Biochemist: How can a small protein grip a surface where hydrophobic side chains lie among charged ones? Burying the first risks stripping water from the second. The target is bacterial inosine-5'-monophosphate dehydrogenase, and the binder has 74 residues.

Target sequence: MNVGHILKAKGADVFTLRPEVSLAEVVQVLAERRIGAIVLVDEAGRVAGIVSERDVVRVLAKFGAGVLEKPIGEAMTVKVKTCSSETAIEEVLAIMTKGRFRHLPVIDGGRLSGIVSIGDVVKTKIEEAEREAEQMREYIAAG

Starting binder: PFDFDFDFDDPEEVRRLIRRLALIFEGDPELALDALELLMGDLTAAERAEYRAILEEQIERLRRAARRRRRRRR

Predicted complex (target, then binder):
Amino acid sequence: MNVGHILKAKGADVFTLRPEVSLAEVVQVLAERRIGAIVLVDEAGRVAGIVSERDVVRVLAKFGAGVLEKPIGEAMTVKVKTCSSETAIEEVLAIMTKGRFRHLPVIDGGRLSGIVSIGDVVKTKIEEAEREAEQMREYIAAG
Amino acid sequence: PFDFDFDFDDPEEVRRLIRRLALIFEGDPELALDALELLMGDLTAAERAEYRAILEEQIERLRRAARRRRRRRR
């Protein structure tokens, strides 16, 4: 299975903010939407980065509450690691665990197509493994 | 159908998740613990040790079952 299958199942909607927003605005959206990450998209439609709850906690711990008023790009270095709809979920899992990323933006044809989380990927892998085990059990029972 | 929704405050759901991770990380238990930590948040040393023990027990169960299947086929 690939990332595209995950997006079809969960939906391709992703919440975005402009990179000029303050850290406080990012925090408010994360809490209100109950999401773990926000993708930053510039005026041209290009992905400028991703900001997670974990990033916010780290920045607040390092710089204190005064940083909330700063634009996100001044408050922290915004990193970008992405995947595509064609990326195999095994590859995405490896990227996430190696880099300790809980979320990845999905880019197709230079445009944001969605977002996938470690939960999405692990759930998909577990369901594949359990389906295979169940098929073997049913084969043995029928034989 | 792909929203990941585990109650990490329920120890039995956590144990069940760990056993399910053994299915996909049989060859690399450290990777399974890394994935669990991404899912749950940072683990204490005691939590990581406990979860490692559960994971390794399940992996051994899977290996024993595979050995029994190979023996019956021969």

Structural biologist: Every structure and outcome here comes from a prediction model, with nothing measured in an assay. Each variant is compared with the parent sequence, the best design so far. Swaps are always in the binder, and the residues they touch are the target's.

Biochemist: In the N-terminal loop, Phe2 rests on target Ala9, and Asp3 lies near the like-charged Asp120. Does p.Phe2Ile/p.Asp3Ile compromise binding?

Structural biologist: No, it is predicted to match the parent sequence. Ile2 finds no lasting partner and Ile3 only grazes Lys123. Losing a contact may offset relieving a repulsion, or neither may matter much.

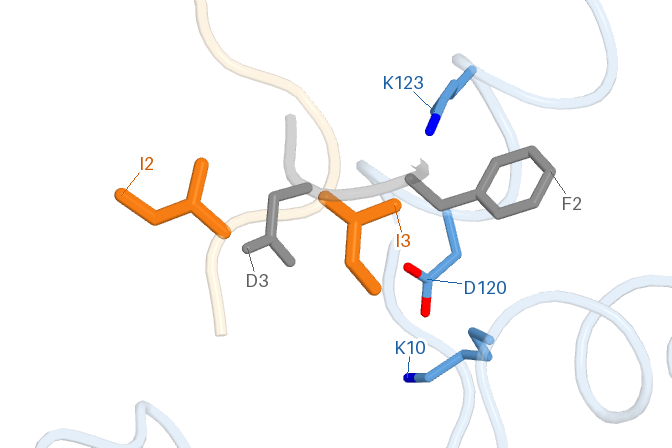
The p.Phe2Ile/p.Asp3Ile site with target Lys10, Asp120 and Lys123; in close-ups, old side chains are gray, new ones orange and target residues blue. These views use one predicted model apiece and draw its polar contacts as dashes; the text goes by what most predictions agree on, which may be fewer bonds.

Biochemist: Leu17 in helix 1 brushes Ile126, Leu39 in helix 2 packs against Ile118 and Val122, and loop residue Gly41 skims Arg102. Is p.Leu17Glu/p.Leu39Phe/p.Gly41Val favourable?

Structural biologist: No, it is predicted to be highly unfavourable, and the model cannot place the binder reliably. Phenylalanine may crowd that aliphatic patch, but the new charge or the branched valine could also be responsible.

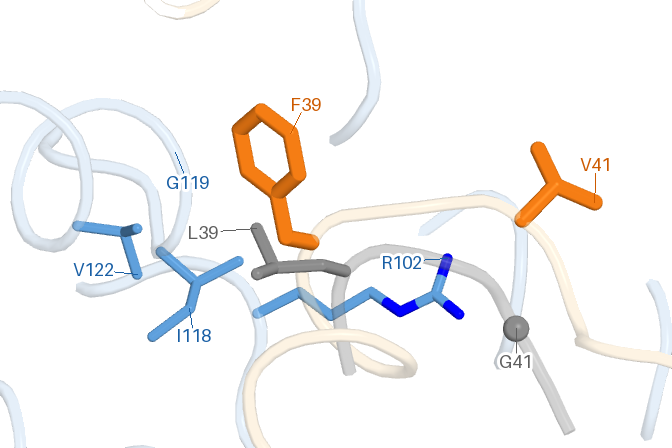
The p.Leu39Phe/p.Gly41Val swaps with target Arg102, Ile118, Gly119 and Val122.

Biochemist: Leu38 in helix 2 nestles among Met96, Thr97, Arg100 and Ile118, with a backbone hydrogen bond to Arg102. What is your estimate for p.Leu38Asn/p.Gly41Leu?

Structural biologist: It weakens binding greatly, by this estimate, leaving no dependable pose. A polar amide probably suits that largely nonpolar niche poorly, though bulk at 41 may contribute.

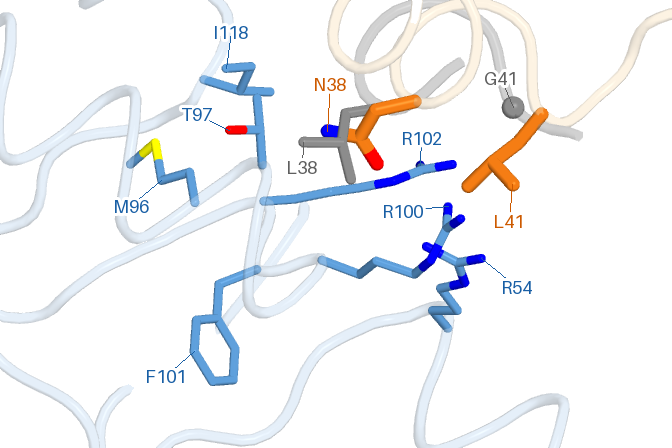
The p.Leu38Asn/p.Gly41Leu swaps, overlaid on the parent pose, with target Arg54, Met96, Thr97, Arg100 and Ile118.

Biochemist: Pro1 just reaches Lys123, and Asp3 still sits near Asp120. Does p.Pro1Ile/p.Asp3Asn compromise binding?

Structural biologist: No, predicted binding is about level. Ile1 holds no steady contact, and Asn3 brushes Asp120. Removing this negative charge again brings no evident gain.

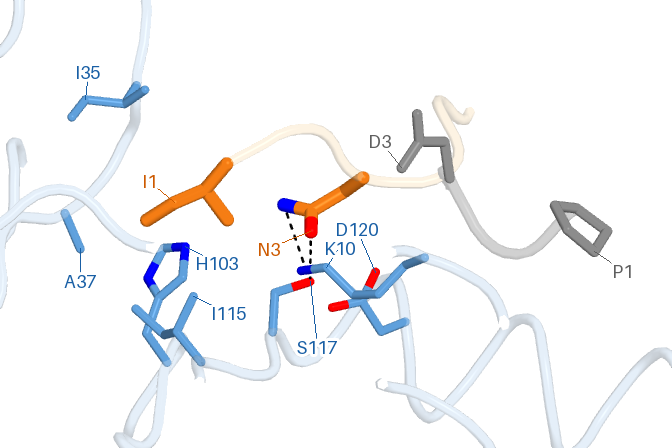
The p.Pro1Ile/p.Asp3Asn swaps with target Lys10, His103, Ser117 and Asp120.

Biochemist: Loop residue Phe4 lies against Gly119, Val122 and Lys123, and Phe25 in helix 1 against Leu93. Is p.Phe4Asp/p.Phe25Tyr favourable?

Structural biologist: It is neutral in the prediction. The binder shifts, Asp4 loses touch, and Tyr25 only grazes Leu93 and Thr97. The contacts don't explain why shedding this packing costs so little.

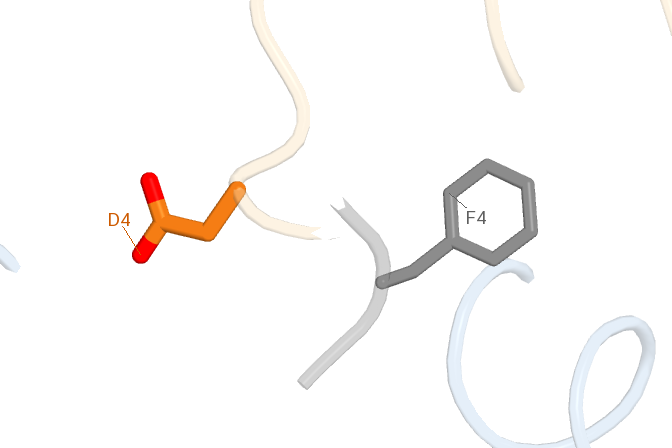
The p.Phe4Asp swap, with no target residue close enough to draw.

Biochemist: Phe2 rests on Ala9, and Leu31 in helix 2 on Thr97. Would p.Phe2Pro/p.Leu31Gln strengthen, weaken or preserve binding?

Structural biologist: It strengthens it, by this estimate, and becomes the parent sequence. Pro2 has no steady partner, but Gln31 keeps the Thr97 packing and adds a hydrogen bond, while binder Leu38 now packs against Arg102. An amide plausibly suits threonine's hydroxyl, although neither swap is tested alone.

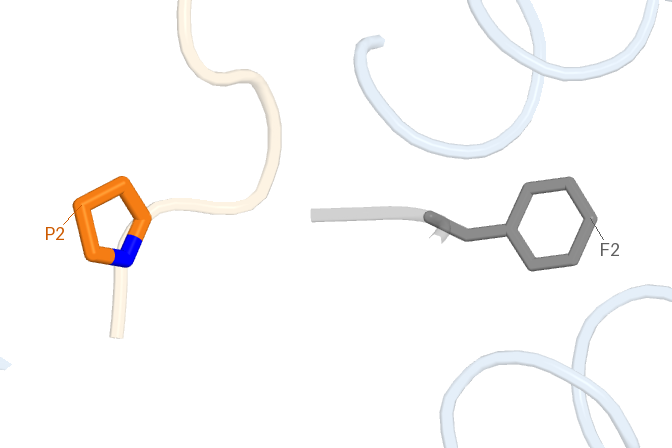
The p.Phe2Pro swap, with no target residue within drawing range.

Biochemist: Phe4 covers Gly119, Val122 and Lys123, while Ala35 in helix 2 lightly touches Thr97 and Ile118. Does p.Phe4Tyr/p.Ala35Lys compromise binding?

Structural biologist: Yes, severely, the model predicts. Tyr4 keeps Gly119 and Lys123 and makes a backbone hydrogen bond to Asp120. Lys35 reaches Leu93 and Thr97, but binder Gln31 and Asp34 lose their Thr97 packing, and binder Glu37 its salt bridge to Arg100. The long lysine may be prying its neighbours away.

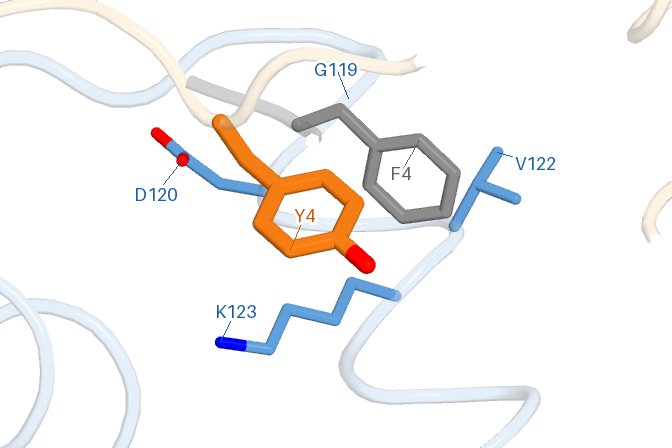
The p.Phe4Tyr swap with target Gly119, Asp120, Val122 and Lys123.

Biochemist: Pro1 now grazes Arg34, and Gly41 grazes Arg54. Arg20 in helix 1 packs on Ile126 and forms a salt bridge with Glu130. Is p.Pro1Ser/p.Arg20Asn/p.Gly41Ala favourable?

Structural biologist: Yes, it is predicted to be favourable, and all three swaps enter the parent sequence. The pose shifts. Ser1 settles against Lys10 and Gly11, hydrogen bonding to the backbone of Gly11 and Asp13. Asn20 keeps Ile126 without the salt bridge, and Ala41 packs on Arg54 and Arg102, with a backbone hydrogen bond to Arg54.

Binder Phe6 gains Val122 and Lys123, and Phe4 trades Val122 for a backbone hydrogen bond to Asp120, although the Glu37 salt bridge and Leu38's packing on Arg102 disappear. Better anchoring of both loops may explain the gain, but the swaps cannot be credited separately.

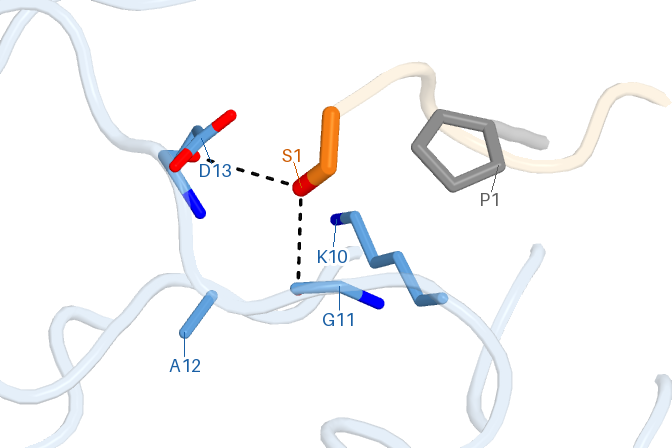
The p.Pro1Ser swap with target Lys10, Gly11, Ala12 and Asp13.

Biochemist: Loop residue Phe6 spans Val122, Lys123 and Ile126, and Asn20 also touches Ile126. How do you rate p.Phe6Gly/p.Asn20Ser?

Structural biologist: It weakens predicted binding sharply. Ser20 retains Ile126, but Gly6 holds nothing, and binder Ser1 slips from Lys10 and Gly11. The ring probably helps fasten the whole N-terminal loop.

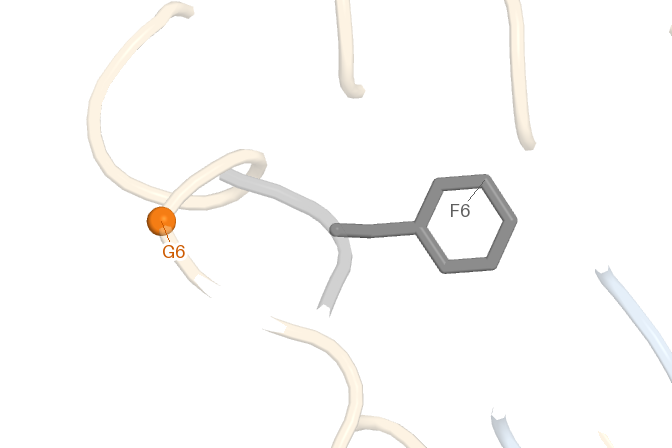
The p.Phe6Gly swap, with no target residue near enough to show.

Biochemist: Pro2 skims Lys10 and Asp120, while Phe6 and Leu39 both pack on Val122 and its neighbours. Does p.Pro2Lys/p.Phe6Leu/p.Leu39Phe compromise binding?

Structural biologist: Yes, heavily, in the prediction, and no credible pose emerges. Both variants with Phe39 behave this way, suggesting a poor fit, though losing the ring at 6 could matter too.

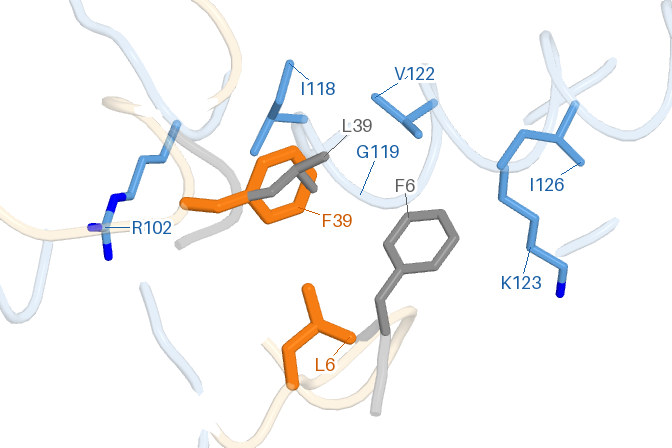
The p.Phe6Leu/p.Leu39Phe swaps with target Ile118, Val122, Lys123 and Ile126.

Biochemist: Phe4 and Phe6 together cover the target helix from Gly119 to Ile126. Is p.Phe4Gly/p.Phe6Ala favourable?

Structural biologist: No, it is computed to be very unfavourable. Gly4 hardly reaches Gly119, Ala6 has no steady contact, and Ser1 leaves Lys10 and Gly11 as the pose shifts. A new salt bridge from binder Asp5 to Arg102 apparently cannot replace the buried rings.

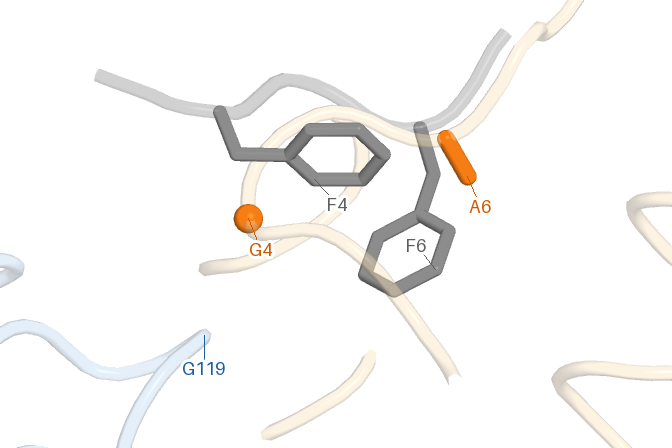
The p.Phe4Gly/p.Phe6Ala swaps with target Gly119.

Biochemist: Ser1 hydrogen bonds to Gly11 and Asp13, and Phe4 packs on Gly119 and Lys123. What do you expect from p.Ser1Tyr/p.Phe4Lys?

Structural biologist: Much weaker binding, by this estimate. Tyr1 moves to Arg34, Ile35 and Glu53, Lys4 finds no stable partner, and binder Asp3 loses Lys10 and Ser117. The loop seems to be dislodged, by either swap or both.

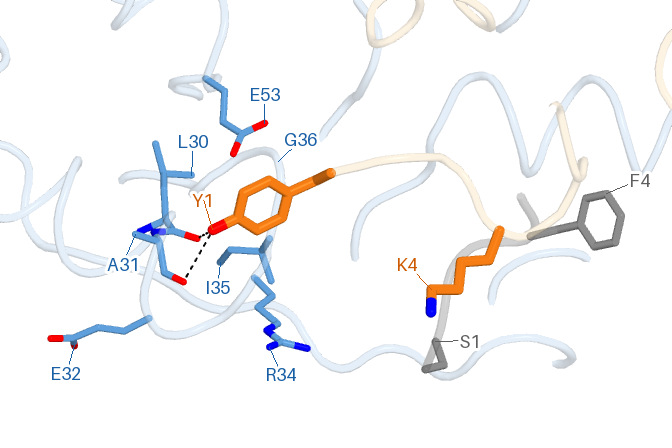
The p.Ser1Tyr/p.Phe4Lys swaps with target Arg34, Ile35 and Glu53.

Biochemist: In this parent sequence, Asp3 forms a salt bridge with Lys10, hydrogen bonds to His103 and packs on Ser117, still near Asp120. Asn20 touches Ile126. Does p.Asp3Glu/p.Asn20Leu compromise binding?

Structural biologist: Yes, the predicted loss is large. Leu20 keeps Ile126 and binder Glu37 regains Arg100, but Glu3 loses its partners and Ser1 lets go of Lys10 and Gly11. With the charge unchanged, side-chain length may be what matters at 3, though Leu20 remains a suspect.

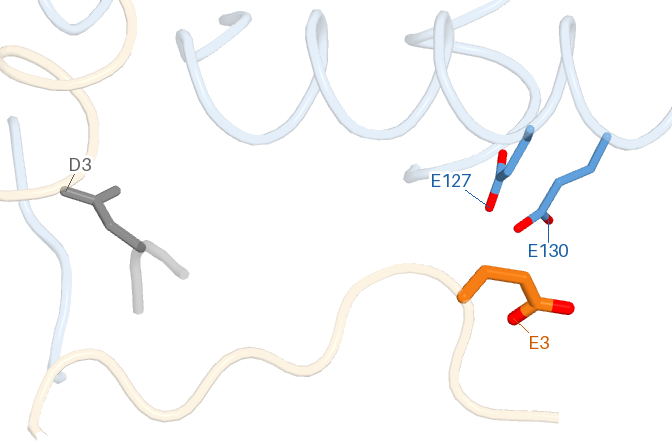
The p.Asp3Glu swap with target Glu127 and Glu130.

Biochemist: Asp3 has those polar partners, Leu39 sits on Ile118 and Val122, and Ala41 on Arg54 and Arg102. Is p.Asp3Asn/p.Leu39Arg/p.Ala41Tyr favourable?

Structural biologist: No, it is predicted to be strongly unfavourable, with no trustworthy placement. Removing a salt bridge, putting charge on a hydrophobic patch and enlarging 41 could each hurt.

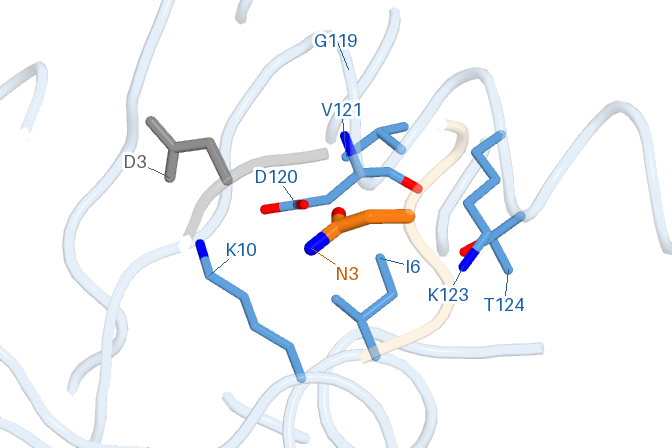
The p.Asp3Asn swap, overlaid on the parent pose, with target Lys10, Asp120 and Lys123.

Biochemist: Phe4 packs beside Asp120 and hydrogen bonds to it through the backbone, while Phe25 meets Leu93. Your estimate for p.Phe4Glu/p.Phe25Ile?

Structural biologist: It weakens modelled binding considerably. Ile25 keeps Leu93, but Glu4 brings negative charge near Asp120, binder Asp42 approaches the like-charged Glu53, and Ser1 loses Lys10 and Gly11. An acid at 4 is tolerated in the starting background, so the cost may depend on the loop now being anchored.

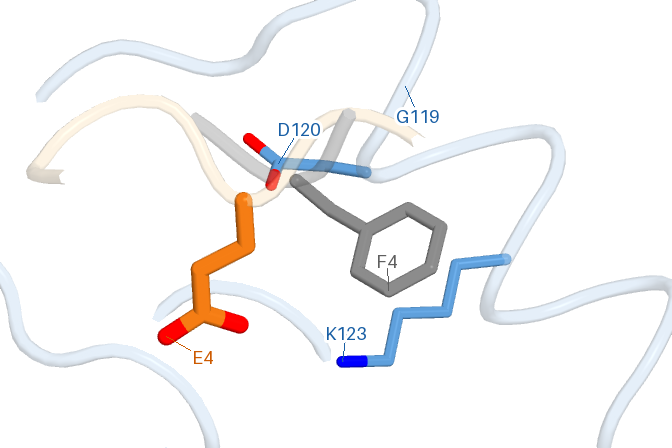
The p.Phe4Glu swap with target Gly119, Asp120 and Lys123.

Biochemist: Pro2 skims Lys10 and Asp120, Phe4 rests on Gly119 and Lys123, and Ile24 in helix 1 on Lys125, Ile126 and Ala129. Does p.Pro2Lys/p.Phe4Tyr/p.Ile24Val compromise binding?

Structural biologist: No, it roughly matches the parent sequence in the prediction and is not carried forward. Tyr4 reproduces phenylalanine's contacts, Lys2 makes only glancing ones, and Val24 gives up Ala129. Binder Ser1 loses its Gly11 hydrogen bond and Arg16 its Glu130 salt bridge, while Phe6 gains Gly119 and Gln31 gains Leu93. Tolerance of Tyr4 and Lys2 here points toward their companion swaps in the earlier losses.

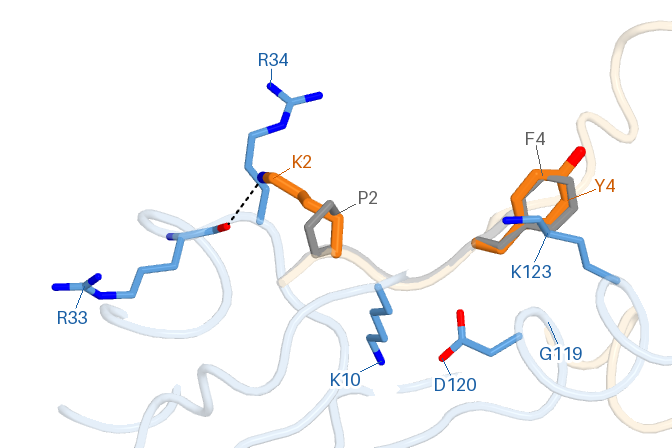
The p.Pro2Lys/p.Phe4Tyr swaps with target Lys10, Arg34, Gly119, Asp120 and Lys123.

Biochemist: Ser1 holds the Lys10 to Asp13 stretch, Phe6 covers Val122, Lys123 and Ile126, and Asn20 adjoins Ile126. Is p.Ser1Gly/p.Phe6Met/p.Asn20Trp favourable?

Structural biologist: No, predicted binding falls steeply. Trp20 spreads over Ile126, Ala129 and Glu130, but Gly1 merely brushes Lys10 and Gly11, and Met6 never settles. Extra helix packing seemingly cannot make up for a loosened loop.

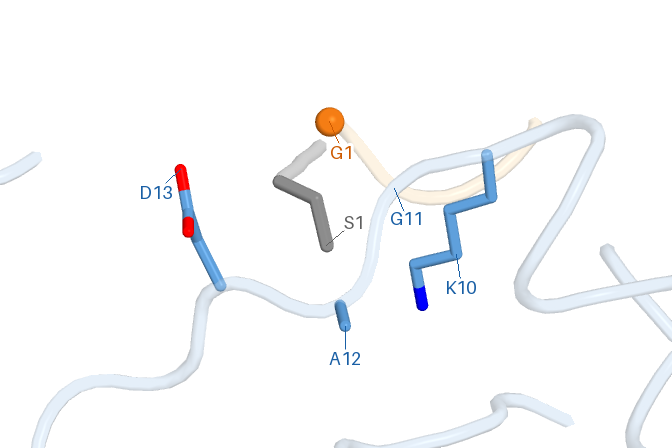
The p.Ser1Gly swap with target Lys10, Gly11, Ala12 and Asp13.

Biochemist: Which design is best overall?

Structural biologist: The one carrying p.Pro1Ser/p.Phe2Pro/p.Arg20Asn/p.Leu31Gln/p.Gly41Ala. It is predicted to bind far better than the start, with a confidently modelled interface.

Final binder: SPDFDFDFDDPEEVRRLIRNLALIFEGDPEQALDALELLMADLTAAERAEYRAILEEQIERLRRAARRRRRRRR

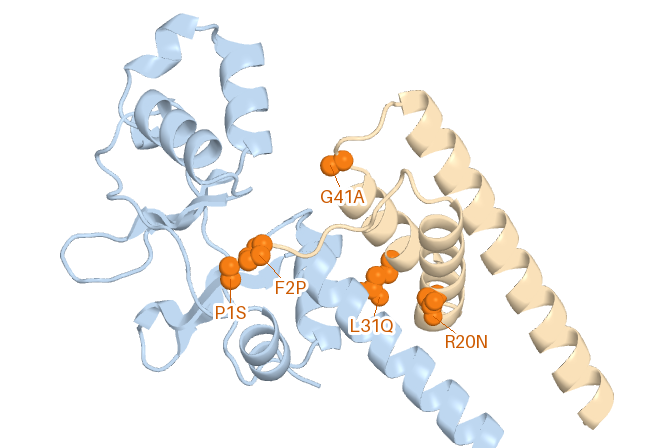
The final complex, with the target pale blue, the binder pale orange and side chains that differ from the start as orange spheres.

Biochemist: What does this target want from a binder?

Structural biologist: The predictions favour a hydrophobic centre with closely fitted polar edges. Binder Leu38 and Leu39 cover the patch around target Met96, Ile118 and Val122, with Ile24 on Ile126 and Phe25 on Leu93. Phe6 and an aromatic ring at 4, phenylalanine or tyrosine, lie along the target helix bearing Lys123. At the edges, they favour Ser1 against the target backbone, Asp3 by Lys10 and His103, Asn20 on Ile126, Gln31 on Thr97, and small residues at 35 and 41.

They argue against a polar residue at 38, a ring or charge at 39, lysine at 35, bulk at 41 and, once the loop is anchored, losing either of its rings at 4 and 6. Every variant combines swaps, so these single-position preferences remain inferences.